Designing an antibody Fv against a Thermoactinomyces HPr family protein

The site on this HPr family phosphocarrier protein is largely polar, with acids, amides and basic residues surrounding a few hydrophobic side chains. A binder has to replace the water around those polar groups with suitable partners while still burying some nonpolar surface.

The target sequence is: MKELRFQCKIPSRIPLEKMIQFVQKIDQFDSVILIQSQHTTINGRSLLGMCILATGLVNSQVTLLISGPDAQMVFEQMKDLLFEKAG

The starting Fv is: VH: EVQLVESGGGVVQPGGSLRLSCVASGFTFSDNNMNWVRQAPGKGLEWVAFVSRFLGTKYYAESVRGRFTISRDDSKNTVFLQMDSLRPEDTAIYYCAKQSSPPNFDENPESAFHWGQGTLVTVSS VL: QSALTQPASVSGSPGQSITISCTGTSSDLGEYTPVSWYRQHPGEAPKAIIFDDSKRPSGISNRFSGSKFGNTASLTISGLQAEDEADYYCAAKTFKIPWLFGGGTKVTVL

Modelled complex:
């Protein structure tokens, strides 16, 4: 069992299409995905949860917890959603 | 008891079609990704197709992309493999198999990795 | 489709330990790509013996152990017995191939 714990800032805008693509891409993997603030824990596999993240926690610092045998593979998909990249 | 029972195999000419079925029991089918894996006579295992549990996302081996279609019917606990434009190199035993789903609250981890007994597909002229 | 690399055969005498290697590229088999192992007796379906690199399903003897280092996973069978004579496959989860198998290893008990 592997665990990744990462602090990050929620971007000011996450397009709905990117959230849908993320949820679809991670559906093949086994790891648990939790996004934690001071008072809220969000299931990263839930589109509704991701929408709450993108509206209620914009610009907030959160802890990303990914645990499971494929945690690094899921983290690579999460990077595409949460971190800006060229192009 | 976890069971996966394949059916629909048989003998077919090149260019023909077959539809395989796999009926599942003994576990919550809708919580599980499902796979087809094949084994040609005297050869090793080759993954063929995958369908995800919630969104039905599908992946295919390059050797079958465009010819095979995986699908699932959760109301019947069944996964299907539609095989079109069959070639002699598709001759194999086709296994239905499940991988463990996260998060697995089942205290019996052997239920996470099960294979059916397979169904034989023979493609010959 | 690529395959993970396994030796074609490994043999040992009863009571010995043997190790089967499984090697891939860093994208197919690395520190964080989960590896599983399957045993297949002649005429039978495969059966899982190791998952998540080193864990055993219920009912699998502790004579079977799995490990992974770098781009190589290993299955070790200690106290080799006649019933261990079978074909053994490793498999890894990757981004493009959800279940990438090795070529298989025939284990012979002398």
């Amino acid at each position: 069992m592997k665990e990744l714990r990462f602090q990050c800032k929620i971007p000011s805008r996450i397009p709905l299409e990117k959230m849908i693509q993320f949820v679809q891409k991670i559906d093949q993997f086994d790891s648990v995905i939790l996004i934690q603030s001071q008072h809220t824990t969000i299931n990263g596999r839930s589109l509704l949860g991701m929408c709450i993240l993108a509206t209620g926690l914009v610009n907030s610092q959160v802890t990303l917890l990914i645990s499971g045998p494929d945690a690094q593979m899921v983290f690579e998909q999460m990077k595409d959603l949460l971190f800006e990249k060229a192009g | 008891e976890v069971q996966l029972v394949e059916s629909g195999g048989g003998v077919v000419q090149p260019g023909g079609s077959l539809r395989l079925s796999c009926v599942a029991s003994g576990f919550t089918f809708s919580d599980n990704n499902m796979n087809w894996v094949r084994q040609a006579p005297g050869k090793g295992l080759e993954w063929v197709a995958f369908v995800s549990r919630f969104l039905g996302t599908k992946y295919y081996a390059e050797s079958v992309r465009g010819r095979f279609t995986i699908s699932r019917d959760d109301s019947k606990n069944t996964v299907f493999l539609q095989m079109d434009s069959l070639r002699p190199e598709d001759t194999a035993i086709y296994y239905c198999a499940k991988q463990s789903s996260p998060p697995n609250f089942d205290e019996n981890p052997e239920s996470a990795f099960h294979w059916g007994q397979g169904t034989l597909v023979t493609v010959s002229s | 489709q690529s395959a993970l690399t396994q030796p074609a055969s490994v043999s040992g005498s009863p009571g010995q330990s043997i190790t089967i290697s499984c090697t891939g590229t860093s994208s197919d088999l690395g520190e964080y790509t989960p590896v599983s192992w399957y045993r297949q007796h002649p005429g039978e379906a495969p059966k899982a013996i190791i998952f998540d690199d080193s864990k055993r399903p219920s009912g699998i003897s502790n004579r079977f152990s799995g490990s992974k280092f770098g781009n190589t996973a290993s299955l070790t069978i200690s106290g080799l017995q006649a019933e261990d004579e079978a074909d053994y496959y490793c498999a890894a989860k990757t981004f493009k191939i959800p279940w990438l198998f090795g070529g298989g290893t025939k284990v012979t008990v002398l």

Every structure here is a model, and every verdict on binding is a prediction drawn from it. Numbering is sequential along each chain; binder residues are marked heavy or light, and all others belong to the target.

At the start, heavy CDR-H2 lies against the helix carrying Val23, Gln24, Asp27 and Gln28. The light chain covers Pro69 through Gln77, with light Lys93 forming salt bridges to Asp30 and Asp70. Each step is compared with the template, the best design up to that point.

Heavy Ser52Asn ranks far worse. The serine sits against Asp27 and hydrogen-bonds to it, whereas the asparagine variant yields no reliable model of the complex. An amide can also donate a hydrogen bond, so the likely difficulty is its extra size or different geometry.

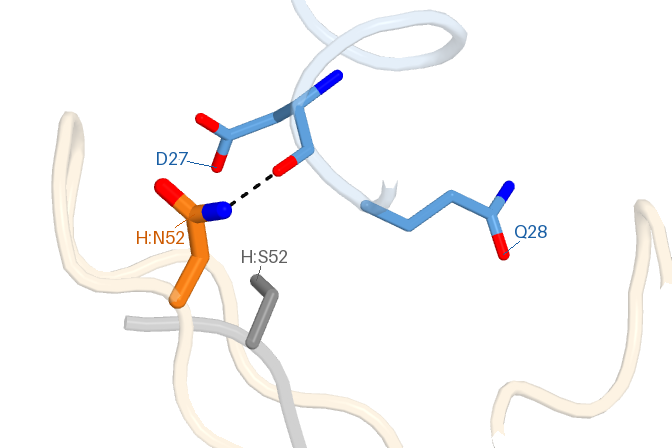
Heavy Ser52Asn near Asp27 and Gln28; close-ups show the old side chain in gray, the new in orange and target residues in blue. In every panel, a dashed line is a polar contact in that particular model; a bond that most other predictions lack is treated as absent in the text.

Heavy Leu55Tyr is computed to be favorable and becomes the template. Tyrosine keeps the leucine's packing on Val23 and Asp27 and its backbone hydrogen bond to Asp27. It gives up Gln24 but hydrogen-bonds to the Leu47 backbone, while heavy Thr57 gains a bond to the Gln24 backbone. A ring with a polar tip seems to suit this partly hydrophobic patch.

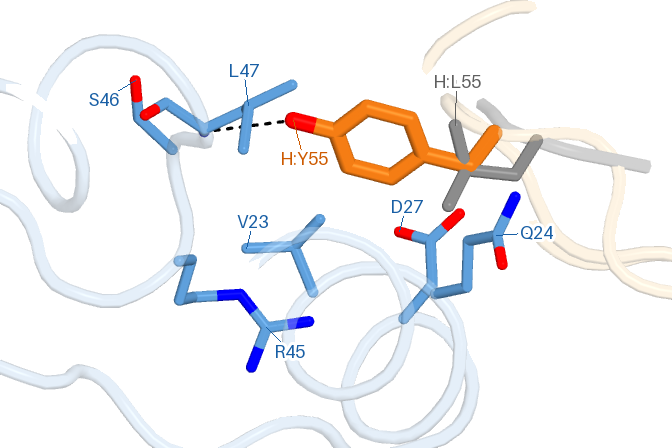
Heavy Leu55Tyr with Val23, Gln24, Asp27 and Leu47.

With heavy Phe50Trp, predicted binding is much poorer. Either ring rests on Gln28, but the new bonds from heavy Tyr55 and Thr57 disappear, as does the packing of light Thr33 on Met73. The larger indole probably shifts how the whole Fv sits.

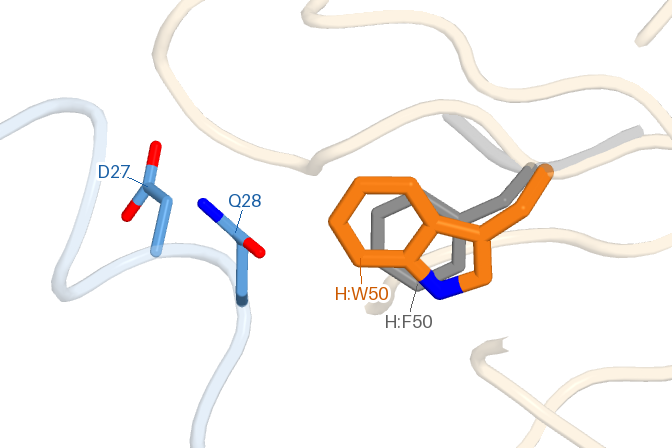
Heavy Phe50Trp beside Asp27 and Gln28.

Heavy Thr57Tyr/light Phe95Met ranks worse. Heavy Tyr57 packs on Gln24 and Lys25 at the expense of the threonine's hydrogen bond. In CDR-L3, light Met95 keeps Met73 but loses the phenylalanine's contact with Glu76. Either loss could outweigh the added packing.

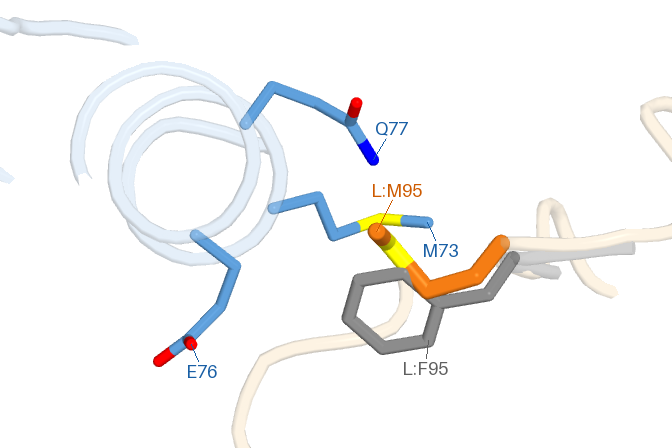
Light Phe95Met with Met73, Glu76 and Gln77.

Light Pro34Arg, in CDR-L1, is computed to be unfavorable. Proline lies against Pro69 and Asp70. Arginine might seem a natural partner for that acid, but it forfeits the packing and ends up near Lys2, where repulsion is likely. Heavy Tyr55 and Thr57 also lose their bonds to the target backbone.

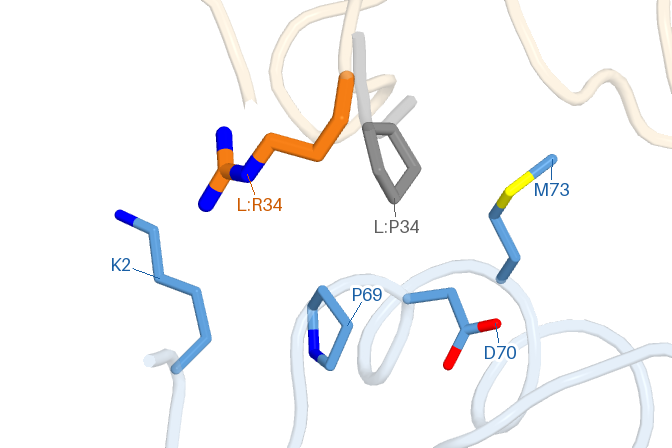
Light Pro34Arg among Lys2, Pro69, Asp70 and Met73.

The double mutation light Thr94Tyr/Phe95Tyr gives a poorer predicted binder. Light Thr94 only grazes Gln28 and Met73, and its replacement finds no lasting contact. Light Tyr95 moves from Met73 and Glu76 to Lys25, Gln28 and Gln77, and light Lys93 also leaves Met73. Uncovering that methionine may cost something, though the two mutations cannot be separated.

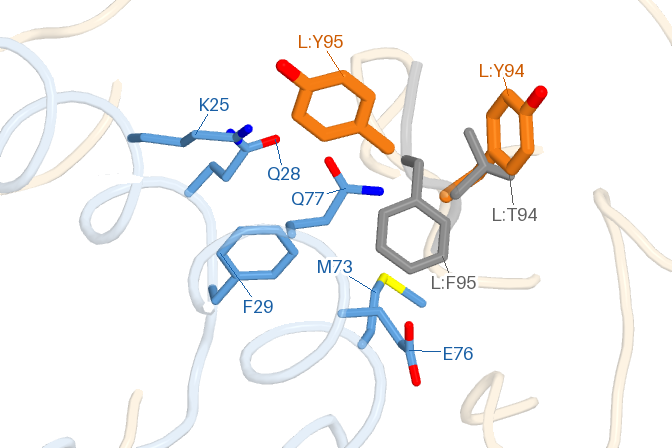
Light Thr94Tyr/Phe95Tyr with Lys25, Gln28, Met73 and Gln77.

Heavy Arg53Leu/light Phe95Leu ranks below the template. Removing the arginine relieves a like-charge pairing with Arg45, but also removes hydrogen bonds to the backbone of Asp27 and Phe29, which a leucine side chain cannot make. Light Leu95 packs on Phe29 and Met73, and heavy Thr57 trades its Gln24 bond for one to Asp27. The charge relief, if it helps, is apparently not enough.

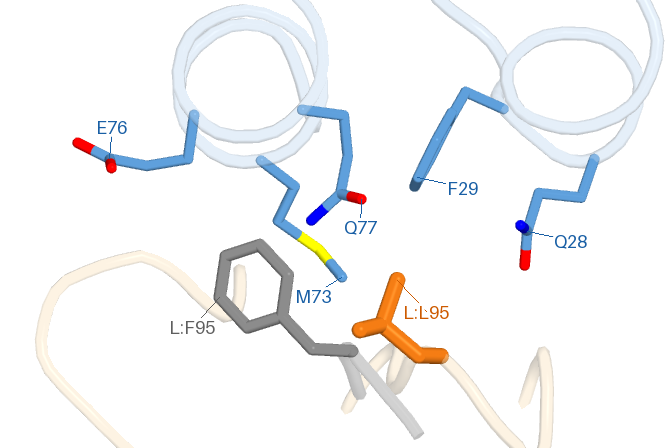
Light Phe95Leu near Phe29, Met73 and Glu76.

For heavy Ser52Asn/light Tyr32Lys, the computed result is strongly unfavorable. In the template the serine bonds to Asp27 and the tyrosine rests on Gln72; the variant cannot be placed on the target with confidence. Heavy Ser52Asn does this alone, so little is learned about the lysine beyond its failure to compensate.

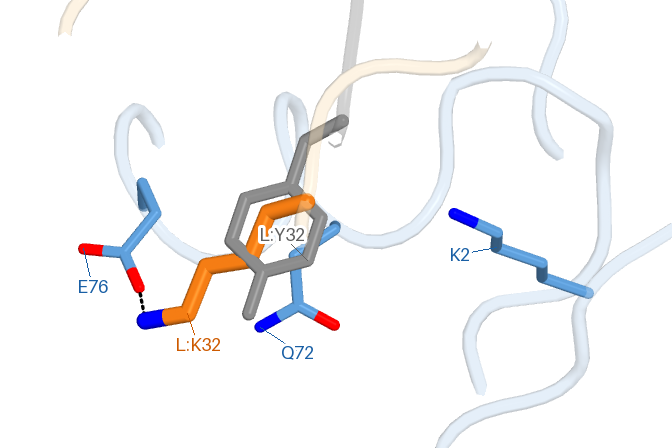
Light Tyr32Lys with Lys2, Gln72 and Glu76.

Heavy Tyr55Glu/light Phe95Trp ranks far worse. It replaces the rings that cover Val23 and Met73, and no dependable binding arrangement emerges. A carboxylate next to Asp27 is a plausible cause, but the bulkier tryptophan could contribute.

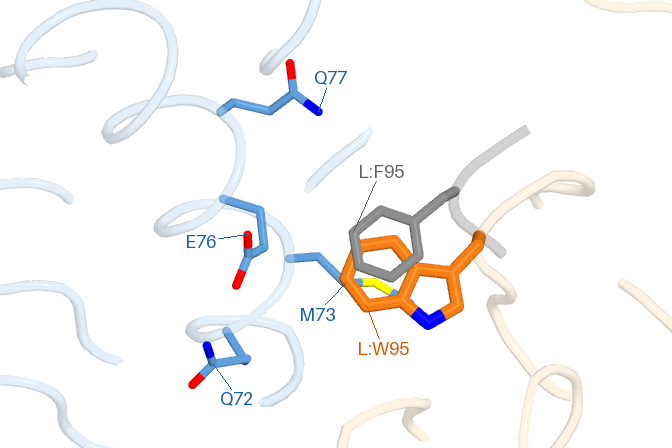
Light Phe95Trp beside Gln72, Met73, Glu76 and Gln77.

In CDR-H3, heavy Pro103Phe is a poorer predicted binder. The proline brushes Asp30 and Val32, and the phenylalanine merely brushes Arg45, so the ring buys little packing. Meanwhile light Pro34 loses its packing on Pro69 and light Lys93 its packing on Asp70, suggesting a disturbance that carries across the interface.

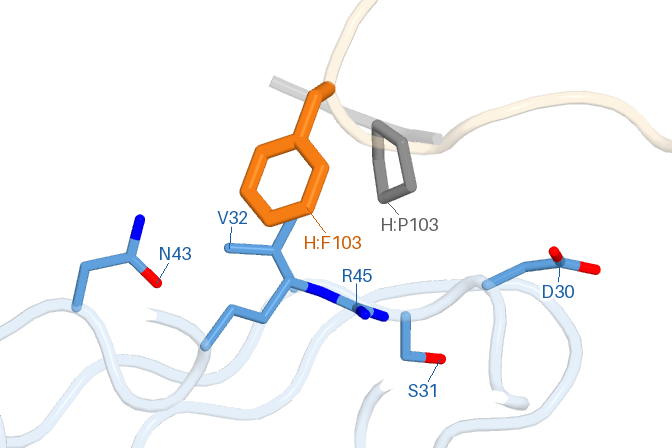
Heavy Pro103Phe with Asp30, Val32 and Arg45.

Heavy Ser52Tyr is computed to be highly unfavorable. Tyrosine retains a hydroxyl, but carries it far beyond where serine meets Asp27, and the model settles on no trustworthy complex. Together with the asparagine result, this points to a space that fits only a small side chain.

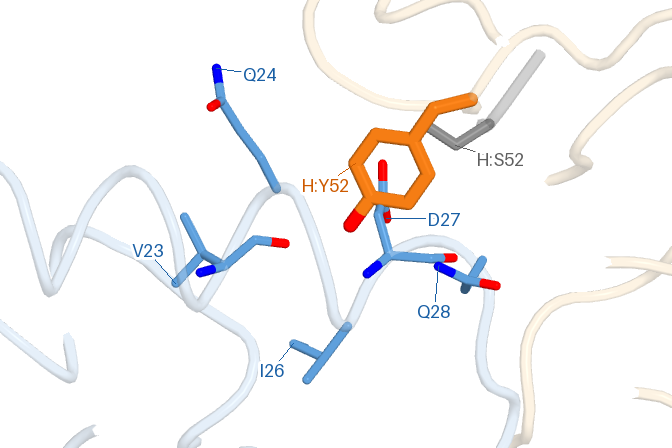
Heavy Ser52Tyr laid onto the template's pose, with Gln24, Asp27 and Gln28.

Heavy Asn104Ser/light Thr33Ala ranks better, and both mutations pass into the template. Heavy position 104 makes no persistent target contact before or after. Light Ala33 only skims Met73, where threonine packed, and light Lys93 loses its packing on Asp70. The contacts do not explain the gain, and neither mutation can be credited alone.

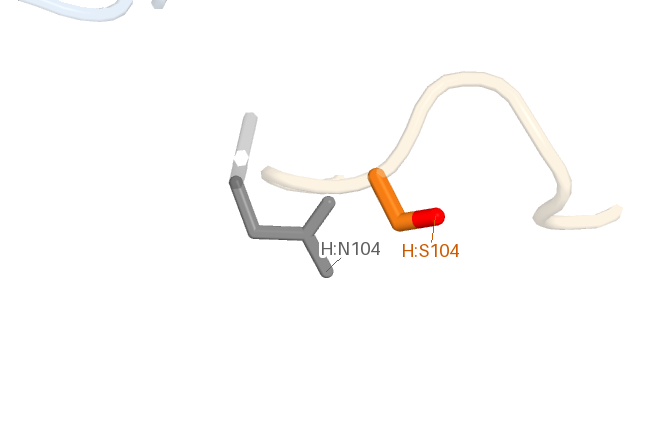
Heavy Asn104Ser, with the old binder laid onto the new pose and no target residue close enough to draw.

Heavy Phe54Asn/Tyr55Met leaves the ranking about unchanged, so the template stays. Heavy Asn54 hydrogen-bonds to Asp27 and packs on it, where phenylalanine offered a backbone bond. Heavy Met55 still covers Val23, Gln24 and Asp27 but lacks the bond to Leu47. Heavy Tyr59 leaves Gln28 and heavy Thr57 loses its Gln24 bond, while heavy Arg53 and light Phe95 gain contacts. Gains and losses appear to cancel.

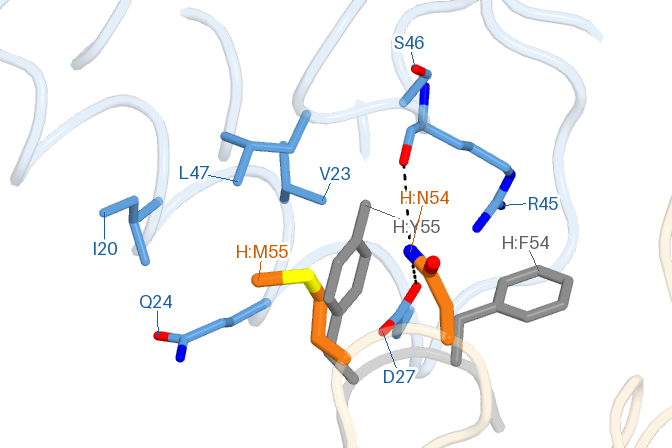
Heavy Phe54Asn/Tyr55Met with Val23, Gln24, Asp27 and Leu47.

Predicted binding falls sharply with heavy Ser52Arg/Tyr59Trp. The original residues hydrogen-bond to Asp27 and Gln28 respectively, and the variant has no credible modeled complex. Arginine complements Asp27 in charge, but probably meets the same size limit as the other replacements for this serine. The tryptophan's share is unknown.

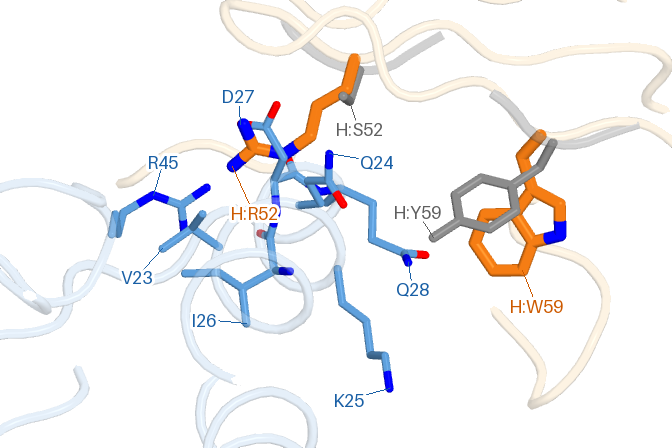
Heavy Ser52Arg/Tyr59Trp laid onto the template's pose, with Gln24, Asp27, Gln28 and Arg45.

Heavy Tyr55Trp/light Phe95Asn ranks worse. The tryptophan keeps the tyrosine's packing and extends it to Leu47, but loses the hydrogen bond to that residue's backbone. Light Asn95 bonds to Gln77 while abandoning Met73 and Glu76. An exposed hydrogen bond may be a poor exchange for ring packing, although either mutation could be responsible.

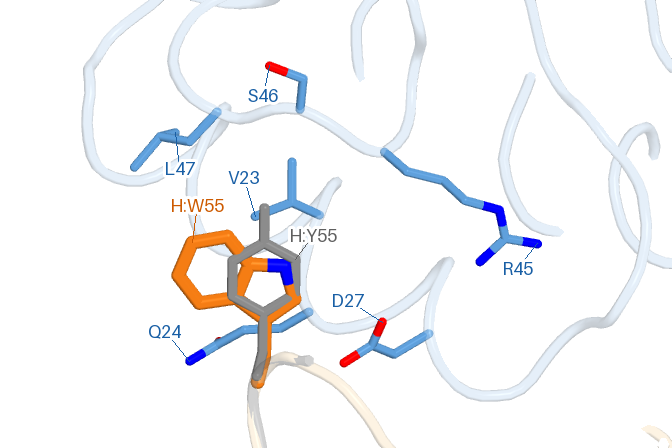
Heavy Tyr55Trp with Val23, Gln24, Asp27 and Leu47.

Light Thr94Leu is a better predicted binder and is carried forward. Like threonine, the leucine makes only glancing contact with Gln28 and Met73. Its neighbor light Phe95, however, moves off Met73 onto Lys25, Gln28 and Phe29, and light Lys68 no longer sits close to Lys2. The benefit is probably indirect, perhaps through reshaping CDR-L3. Movement alone is an incomplete explanation, since light Tyr95 shifts similarly in the poorer double-tyrosine variant.

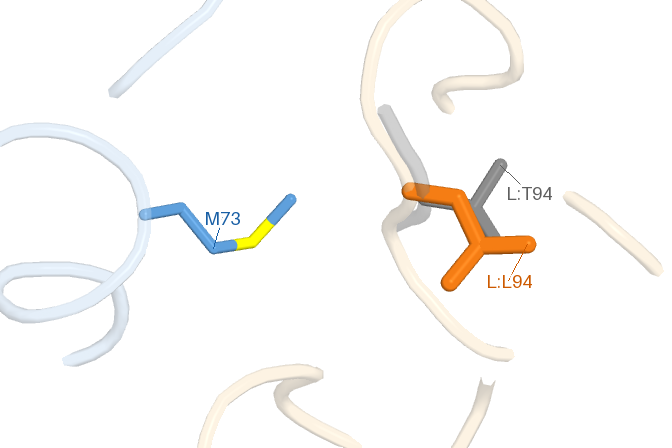
Light Thr94Leu beside Met73.

The best design overall combines heavy Leu55Tyr/Asn104Ser with light Thr33Ala/Thr94Leu. It ranks far better than the start, and its interface is predicted with confidence.

Its sequence is: VH: EVQLVESGGGVVQPGGSLRLSCVASGFTFSDNNMNWVRQAPGKGLEWVAFVSRFYGTKYYAESVRGRFTISRDDSKNTVFLQMDSLRPEDTAIYYCAKQSSPPSFDENPESAFHWGQGTLVTVSS VL: QSALTQPASVSGSPGQSITISCTGTSSDLGEYAPVSWYRQHPGEAPKAIIFDDSKRPSGISNRFSGSKFGNTASLTISGLQAEDEADYYCAAKLFKIPWLFGGGTKVTVL

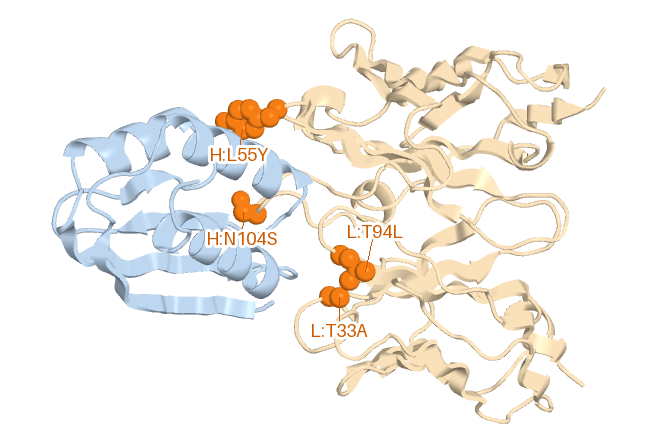
The final complex, with the target in pale blue, the binder in pale orange and side chains that differ from the start as orange spheres.

The predictions favor a close CDR-H2 fit around Asp27 and Gln28. Heavy position 52 wants its small, hydrogen-bonding serine. Heavy 55 is best served by tyrosine, which covers Val23 and reaches the backbone of Arg45 and Leu47, though methionine is tolerated alongside heavy Asn54. Heavy Phe50 and Tyr59 rest on Gln28, heavy Thr57 bonds to the Gln24 backbone, and heavy Arg53 pairs with Asp30 in the final model despite nearby Arg45.

On the light chain, the favored design keeps light Lys93 between Asp30 and Asp70, light Pro34 against Pro69, and leucine at light 94 beside phenylalanine at light 95. Every variant replacing that phenylalanine ranks worse, but always with another mutation present. The predictions argue most strongly against enlarging heavy 50 or 52, and also against a large ring at heavy 103 or a positive charge at light 34, near Lys2.